# A minibinder for a putative pyridoxamine 5'-phosphate oxidase domain protein

Target sequence: MNDTPHAASGLARLARLANERQLPAVTSATDSSPPSLAVDGTPFIQMHDAATALLHCPVDQKVLLMEISPEIYFETDDMIGENAMLIRLDRIDDEELSLRLHDAWTYRAPSHLQP

Starting binder: SRLERRAEEIVEGMGRALRRLAGRPAVDVELTRDPDGRLYLTPKEIYRRDPDDPDRWVLVRRVREPQPVLLASEAAAREAALRFYRRNAELIAQ

Structure prediction before any mutation:
């Protein structure tokens, strides 16, 4: 059970960036396991551990980002071929994390919310 | 500079990924620097596979008025690489 301020601050950072990005229909789920942000009830990013987030994304995005920045983006063996990747939150700056949040929101949002 | 070195590494990584995908990029890009030292990624030429000879690539068009993408940060460079990679993957799939 993760009881540290870092887990709470990780989700708080994600929520703050999603809000600054003005992503519609985003809710935080602090009571659920795992803690997550959802768009219209569909999770698009969730805490994996205190310093790691699981981001929902297409496989081709994962492959490129892991190729160019393996210090930030990675996967475990059970995730190979899945439409999700892991992000080292202590290695990613707010500018890039907000871009990944917007991408994940777009990937998971229902079509009626899409521009 | 550190940003320039990092941008070069990112563009090289994108190139490796595209060569793995299709043997070459469908959209050639150029990393350039203006007189003030700002870095840009600029599309130059668009290719696709010859439908009659899949080992052959043919020029579809040169980008007449290229839209350079400013690489103001490492995050911007990764974002630009991601956008060009996706565009290439779409063109390769045609």
């Amino acid at each position: 059970m993760n009881d540290t301020p870092h887990a709470a601050s990780g989700l708080a950072r994600l929520a703050r960036l999603a809000n600054e990005r003005q992503l519609p229909a985003v809710t935080s789920a602090t009571d659920s396991s795992p803690p997550s942000l959802a768009v219209d009830g569909t999770p698009f990013i969730q805490m994996h551990d205190a310093a790691t987030a699981l981001l929902h994304c297409p496989v081709d995005q994962k492959v490129l980002l892991m190729e160019i920045s393996p210090e930030i983006y990675f996967e475990t063996d059970d995730m190979i071929g899945e439409n999700a990747m892991l992000i080292r939150l202590d290695r990613i700056d707010d500018e890039e994390l907000s871009l990944r949040l917007h991408d994940a929101w777009t990937y998971r949002a229902p079509s009626h919310l899409q521009p | 500079s550190r940003l320039e070195r990092r941008a070069e590494e990112i563009v090289e990584g994108m190139g490796r990924a595209l060569r793995r995908l299709a043997g070459r990029p469908a959209v050639d890009v150029e990393l350039t620097r203006d007189p003030d030292g700002r870095l840009y990624l600029t599309p130059k030429e668009i290719y696709r596979r010859d439908p009659d000879d899949p080992d052959r690539w043919v020029l579809v068009r040169r980008v007449r008025e290229p839209q350079p993408v400013l690489l103001a940060s490492e995050a911007a460079a990764r974002e630009a690489a991601l956008r060009f990679y996706r565009r290439n993957a779409e063109l390769i799939a045609q």

The target is a Devosiaceae protein containing a putative pyridoxamine 5'-phosphate oxidase domain, and the binder has 94 residues. Nothing here is measured experimentally: all structures and binding effects are computational predictions.

The site combines the hydrophobic target residues Leu64, Ile68 and Leu99 with polar, mostly acidic neighbours. On the binder's first helix, Ile10 lies against target Ile68 and Met14 against target Leu64, while Arg16 and Arg20 pair with target Glu67. The second helix runs from Ala75, beside target Glu95 and Glu96, to Tyr85 and Arg86, near target Asp60 and Gln61.

Each candidate is made from the reference, the best design so far, and compared with it. The starting binder is the first reference. Residues belong to the binder unless marked as the target's.

## The second helix and the loop before it

How would you characterise the impact of S73R/R86T on the bound state? It is predicted to be greatly destabilised. In the reference, Ser73 in the loop hydrogen-bonds to target Glu95, and Arg86 on the second helix to target Gln61. The candidate cannot be placed reliably on the target. An arginine near a glutamate looks attractive, but each edit replaces a hydrogen-bonding residue, and their effects cannot be separated here.

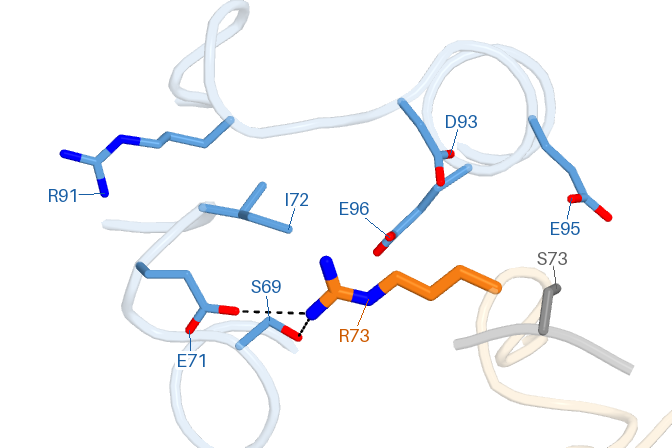
The S73R edit, with the old side chain gray, the new one orange and target residues blue, including Glu71, Glu95 and Glu96. Each close-up shows one of several predicted models, with close polar atoms joined by dashes; the text counts only contacts that most of the models share.

True or false: A81V/Y85M strengthens binding to the target. True, predicted binding improves, and this candidate becomes the reference. On the second helix, Val81 only grazes target Leu64 and Ile68, as alanine does, and Met85 takes over the tyrosine's packing against target Asp60 and Leu64. The first helix also gains packing, Arg16 with target Glu67 and Ala17 with target Val63 and Leu64. The new pair may let the helices settle closer to the target, though neither edit can be credited alone.

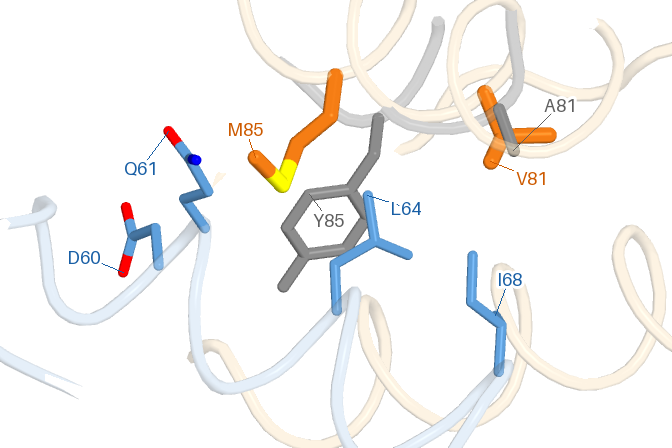
The A81V/Y85M edits with target Asp60, Gln61, Leu64 and Ile68.

How would A77L change the interaction with the target? It would weaken it, according to the prediction. Neither alanine nor leucine keeps a steady target contact from this second-helix position. Elsewhere, Arg78 gains packing with target Ser69 and Met85 with target Gln61, but Glu74 comes close to target Glu71. Repulsion between those acids may outweigh the added packing.

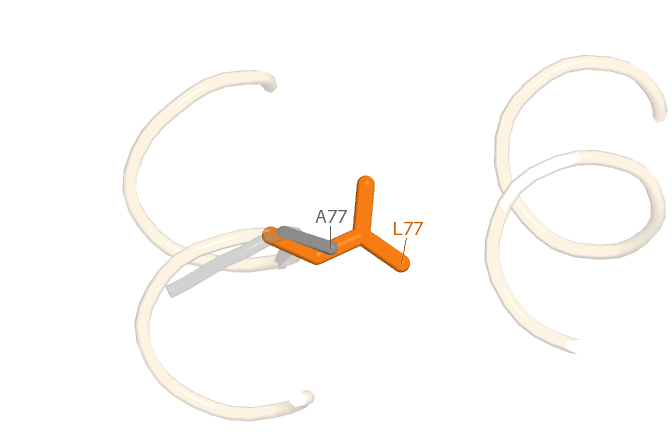
The A77L edit, with no target residue near enough to draw.

## Where the two helices meet the target

Would M14F be a gain or a loss for binding? A predicted gain, so the reference now carries M14F/A81V/Y85M. Like methionine, Phe14 rests against target Leu64 from the first helix. Val81 now packs against that leucine too, although Ala17 loses its contact with target Val63. The broad, rigid ring plausibly completes a snugger hydrophobic enclosure around the leucine.

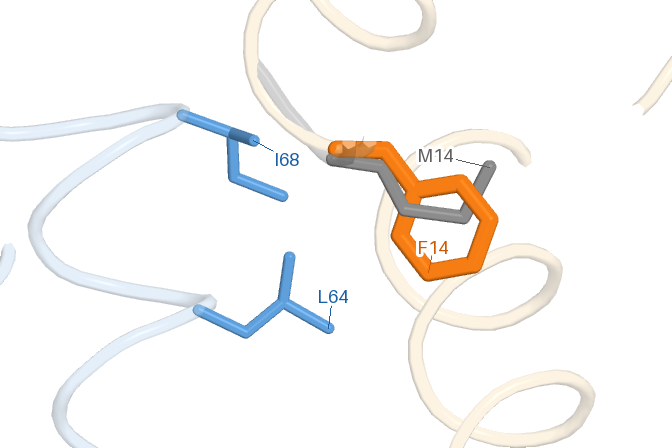
The M14F edit with target Leu64 and Ile68.

What is the impact of A75E on the bound state? The modelled complex is severely destabilised. Ala75, early in the second helix, sits against target Glu95 and Glu96, and with glutamate there no dependable binding arrangement emerges. The likely difficulty is a longer, negatively charged side chain pressed against two acids.

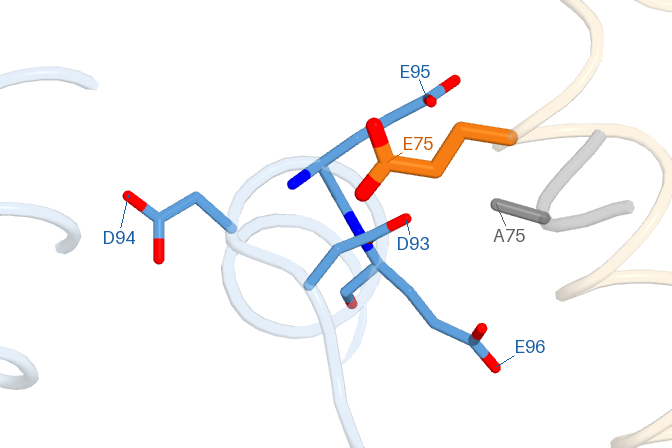
The A75E variant laid onto the reference pose, with target Asp93, Asp94, Glu95 and Glu96.

True or false: G13H/A75R strengthens binding. False; predicted binding gets much weaker. In the reference, Gly13 on the first helix just brushes target Glu67 and Ile68, while Ala75 meets target Glu95 and Glu96. The candidate's placement is too uncertain to assign contacts. Arginine offers a complementary charge, but both edits add bulk where there may be little room, and either could be responsible.

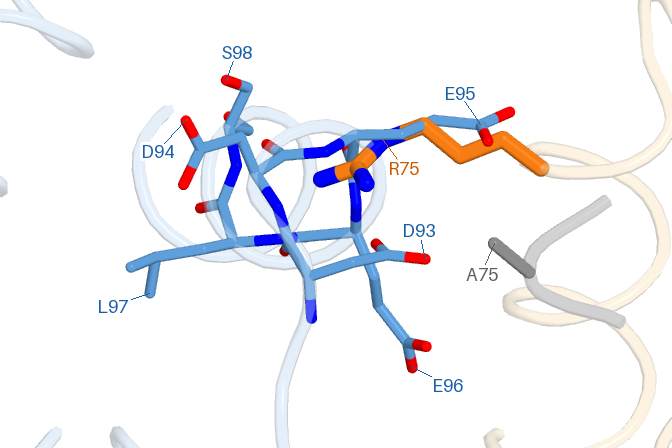
The A75R edit, with the variant overlaid on the reference pose near target Asp93, Glu95 and Glu96.

How would A17L change the interaction? It is expected to weaken it greatly. Ala17 on the first helix nestles against target Leu64 and Glu67. With leucine, the binder adopts a different pose in which residue 17 has no lasting target contact. A methyl group apparently fits a space that a larger hydrophobic group cannot.

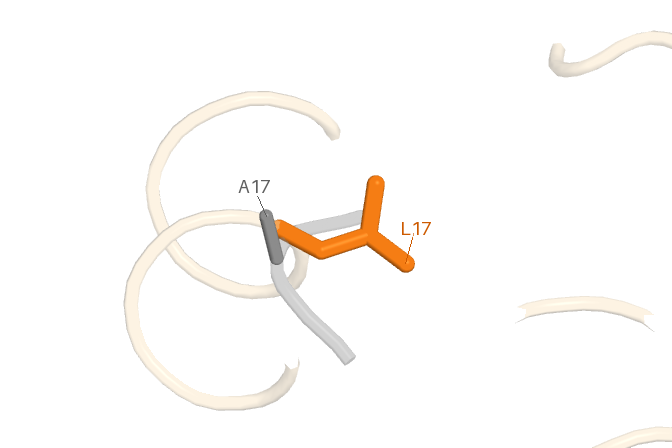
The A17L edit, with the reference binder laid onto the new pose and no target residue close enough to show.

Would G13L be a gain or a loss for binding? A large loss is predicted. Gly13 lies at the edge of contact with target Glu67 and Ile68, and the leucine candidate finds no convincing position on the target. Leucine generally favours helices more than glycine does, so the result suggests crowding: having no side chain here may be what lets the first helix approach.

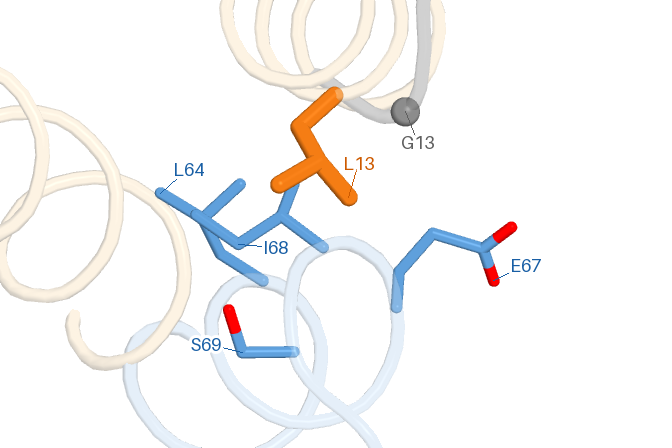
The G13L variant laid onto the reference pose, with target Leu64, Glu67, Ile68 and Ser69.

## Around target Gln61, Leu64 and Arg100

How would you describe the effect of L82R on the bound state? It is strongly destabilised in the prediction. Leu82 on the second helix packs against target Gln61 and Leu64, whereas Arg82 holds no steady contact and the binder sits differently. Burying a charge beside the target's leucine is probably too costly.

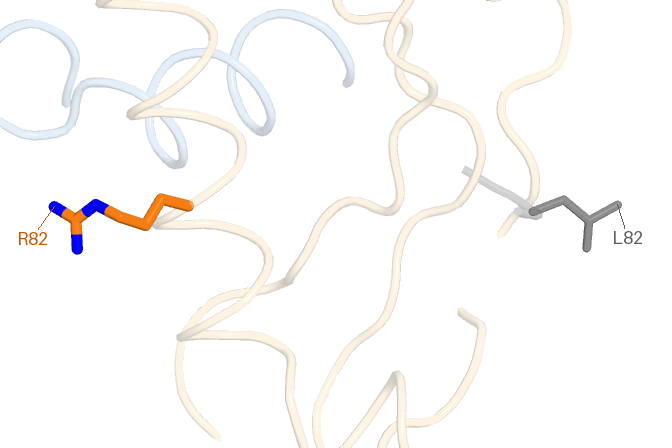
The L82R edit, with the reference binder overlaid on the new pose and no target residue in drawing range.

True or false: F14M/R86L strengthens binding. False; computed binding is essentially unchanged, and the reference stays. Met14 only skims target Leu64 and Ile68, giving up the ring's packing. Leu86 trades arginine's hydrogen bond to target Gln61 and salt bridge to target Asp103 for packing against target Asp60, Gln61 and Leu64. Nearby packing is reshuffled, and Arg87 approaches the like-charged target Arg100. Gains and losses may cancel, but the leucine is not tested alone.

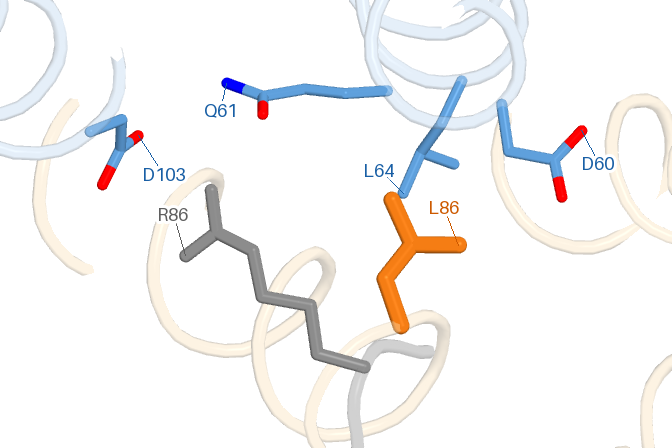
The R86L edit with target Asp60, Gln61, Leu64 and Asp103.

How would E79Q change the interaction? It would weaken it sharply, the prediction indicates. Glu79 on the second helix lies against target Leu99 and forms a salt bridge with target Arg100, although it is also near the acidic target Asp103. Gln79 keeps no steady contact, the pose shifts, and Arg86 loses its hydrogen bond to target Gln61. Since glutamine is nearly the same size, the charge seems to be what matters, with the salt bridge outweighing any repulsion.

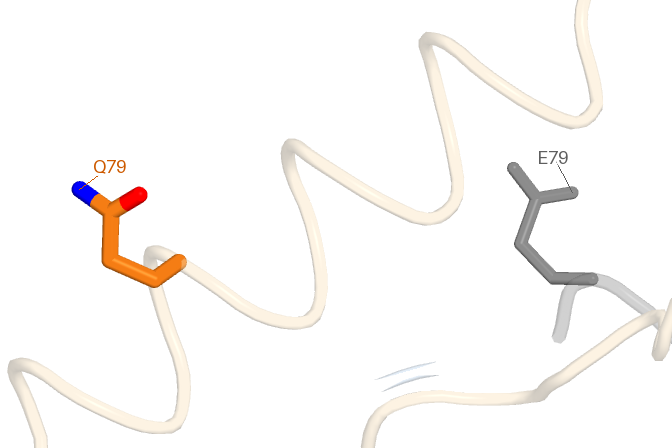
The E79Q edit, with the reference binder laid onto the new pose and no target residue near enough to draw.

## The loop and the hydrophobic centre

Would S73R/V81I be a gain or a loss for binding? A large predicted loss. Ser73 hydrogen-bonds to target Glu95 and Val81 packs against target Leu64, but the candidate takes another pose in which neither replacement stays in contact. Both candidates containing S73R fare badly, which casts suspicion on it. Each has a second edit, however, and here isoleucine could crowd the centre.

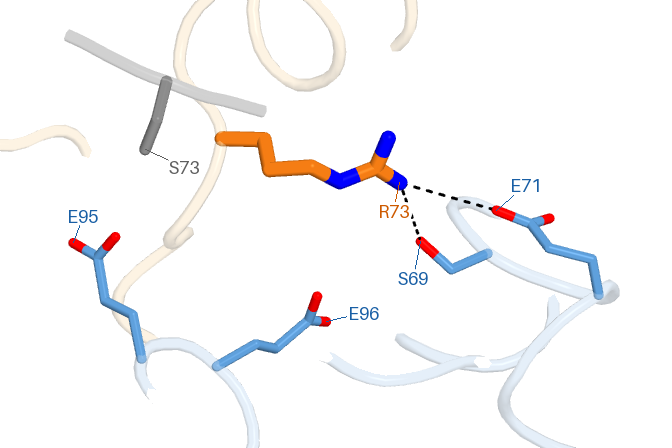
The S73R edit with target Ser69, Glu71, Glu95 and Glu96.

How would you characterise the impact of F14I on the bound state? The computed complex is greatly destabilised. Phe14 packs against target Leu64, while the isoleucine candidate has no reliable pose. Both methionine and phenylalanine support the modelled interface, so hydrophobicity alone seems insufficient. Unlike them, isoleucine branches next to the backbone, which may put bulk in an awkward place and shorten its reach.

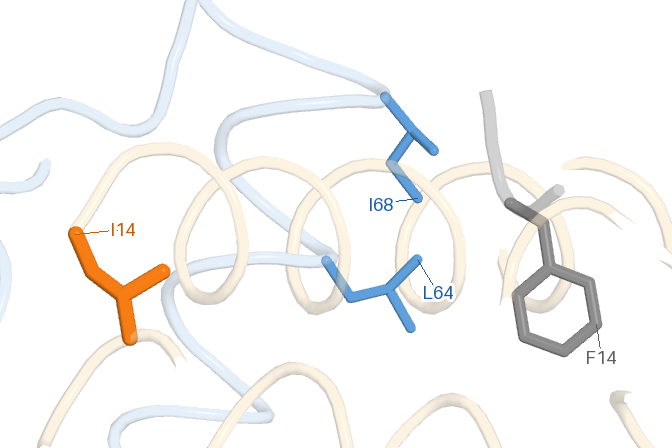
The F14I variant laid onto the reference pose, with target Leu64 and Ile68.

True or false: M85K strengthens binding. False; binding is predicted to be far weaker. Met85 lies against target Asp60 and Leu64, and with lysine the binder cannot be positioned with confidence. Lysine could in principle pair with the aspartate. Yet the accepted residues, tyrosine and methionine, are both uncharged, suggesting that covering the leucine matters more.

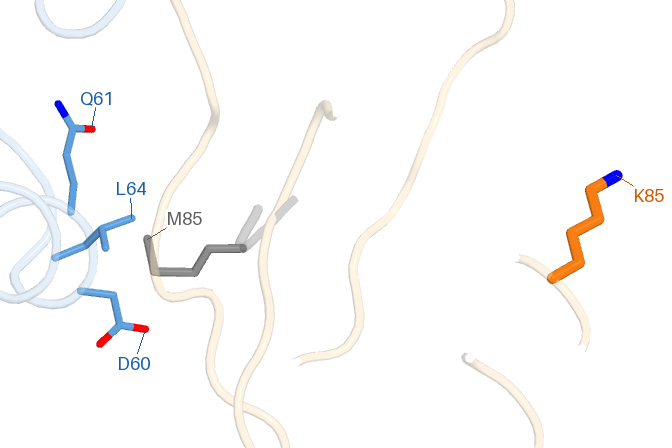
The M85K variant overlaid on the reference pose, with target Asp60, Gln61 and Leu64.

## The flanks of the site

How would R86N change the interaction? It likely wouldn't, as predicted binding is about the same, and the reference is kept. Asn86 has no steady contact to replace arginine's links to target Gln61 and Asp103. Elsewhere, Ile10 gains packing with target Ile68, Ser73 and Ala75 lose their contacts with target Glu95, and Arg83 nears target Arg100. The polar contacts of Arg86 appear dispensable, perhaps because water competes for them.

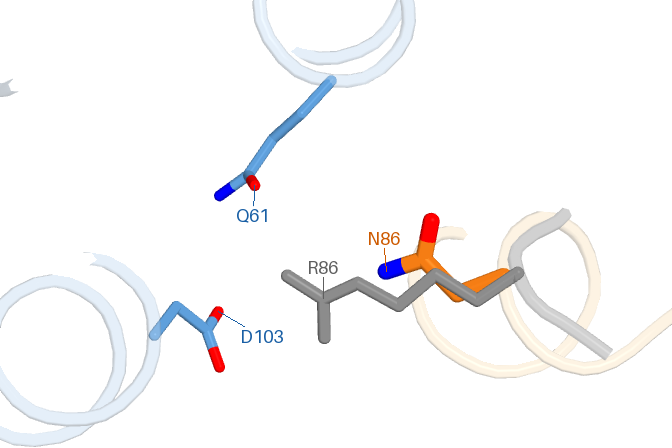
The R86N edit with target Gln61 and Asp103.

Would I10H be a gain or a loss for binding? A large loss, as modelled. Ile10 on the first helix touches target Ile68 only lightly in the reference, and His10 makes no steady contact in a changed pose. So light a contact does not explain so large an effect. The polar ring might disturb the binder's own packing.

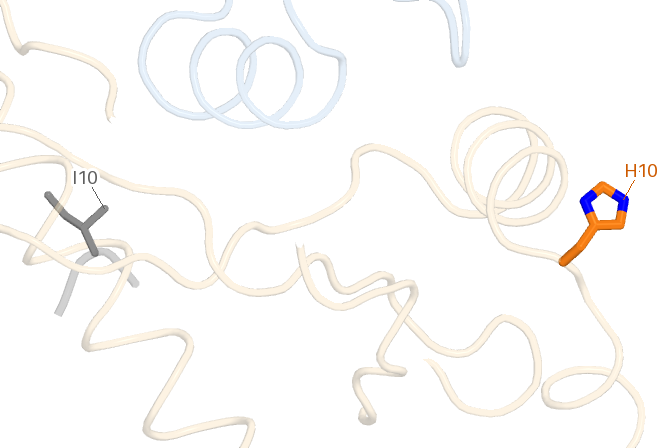
The I10H edit, with the reference binder laid onto the new pose and no target residue close enough to show.

What is the impact of R16H on the bound state? It is predicted to be heavily destabilised. Arg16 on the first helix both packs against target Glu67 and forms a salt bridge with it, whereas the histidine candidate yields no trustworthy pose. Shorter and mostly uncharged at neutral pH, histidine probably cannot fill either role.

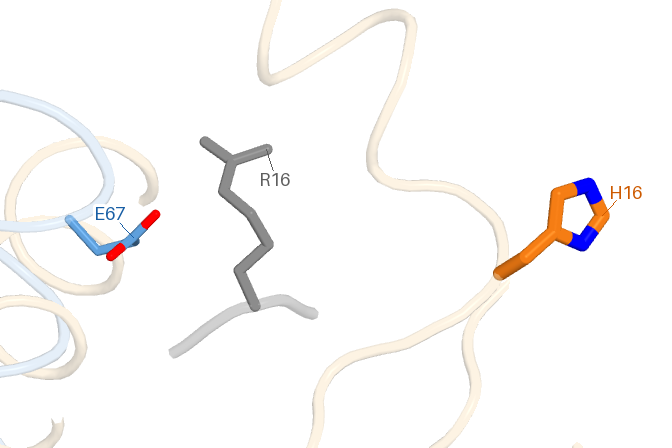
The R16H variant laid onto the reference pose, with target Glu67.

## The whole interface

The best design carries M14F/A81V/Y85M. Its predicted binding is far better than the starting binder's, and its interface is modelled with confidence.

Final binder: SRLERRAEEIVEGFGRALRRLAGRPAVDVELTRDPDGRLYLTPKEIYRRDPDDPDRWVLVRRVREPQPVLLASEAAAREAVLRFMRRNAELIAQ

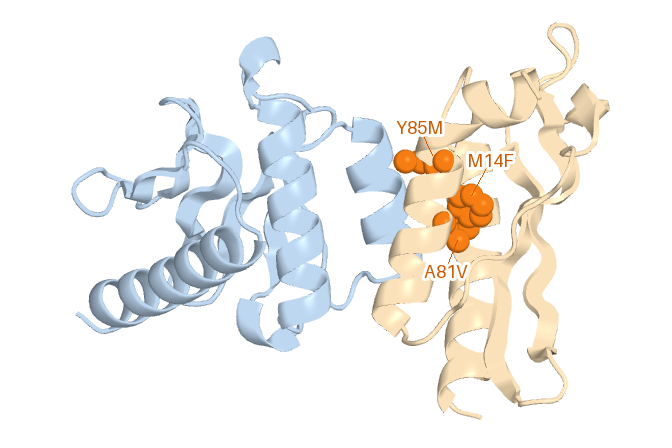
The final complex, with the target pale blue, the binder pale orange and side chains that differ from the start as orange spheres.

The predictions favour an uncharged, closely fitted cluster around target Leu64, formed by Phe14, Ala17, Val81, Leu82 and Met85. Phenylalanine is the best residue tried at 14, while Val81 and Met85 are supported as a pair. Around this centre they favour keeping complementary charges, notably Arg16 for target Glu67 and Glu79 for target Arg100. Arg20, Arg24 and Arg78 form further modelled salts bridges with target Glu67, Asp60 and Glu96 respectively, though no edit tests them.

They also favour small residues at Gly13, Ala17 and Ala75, and retaining Ile10, Ala77 and, less certainly, Ser73. Position 86 is more forgiving. The changes to avoid are added bulk where the helices approach the target, positive charge at 82 or 85, branching near the backbone at 14, and loss of charge at 16 or 79.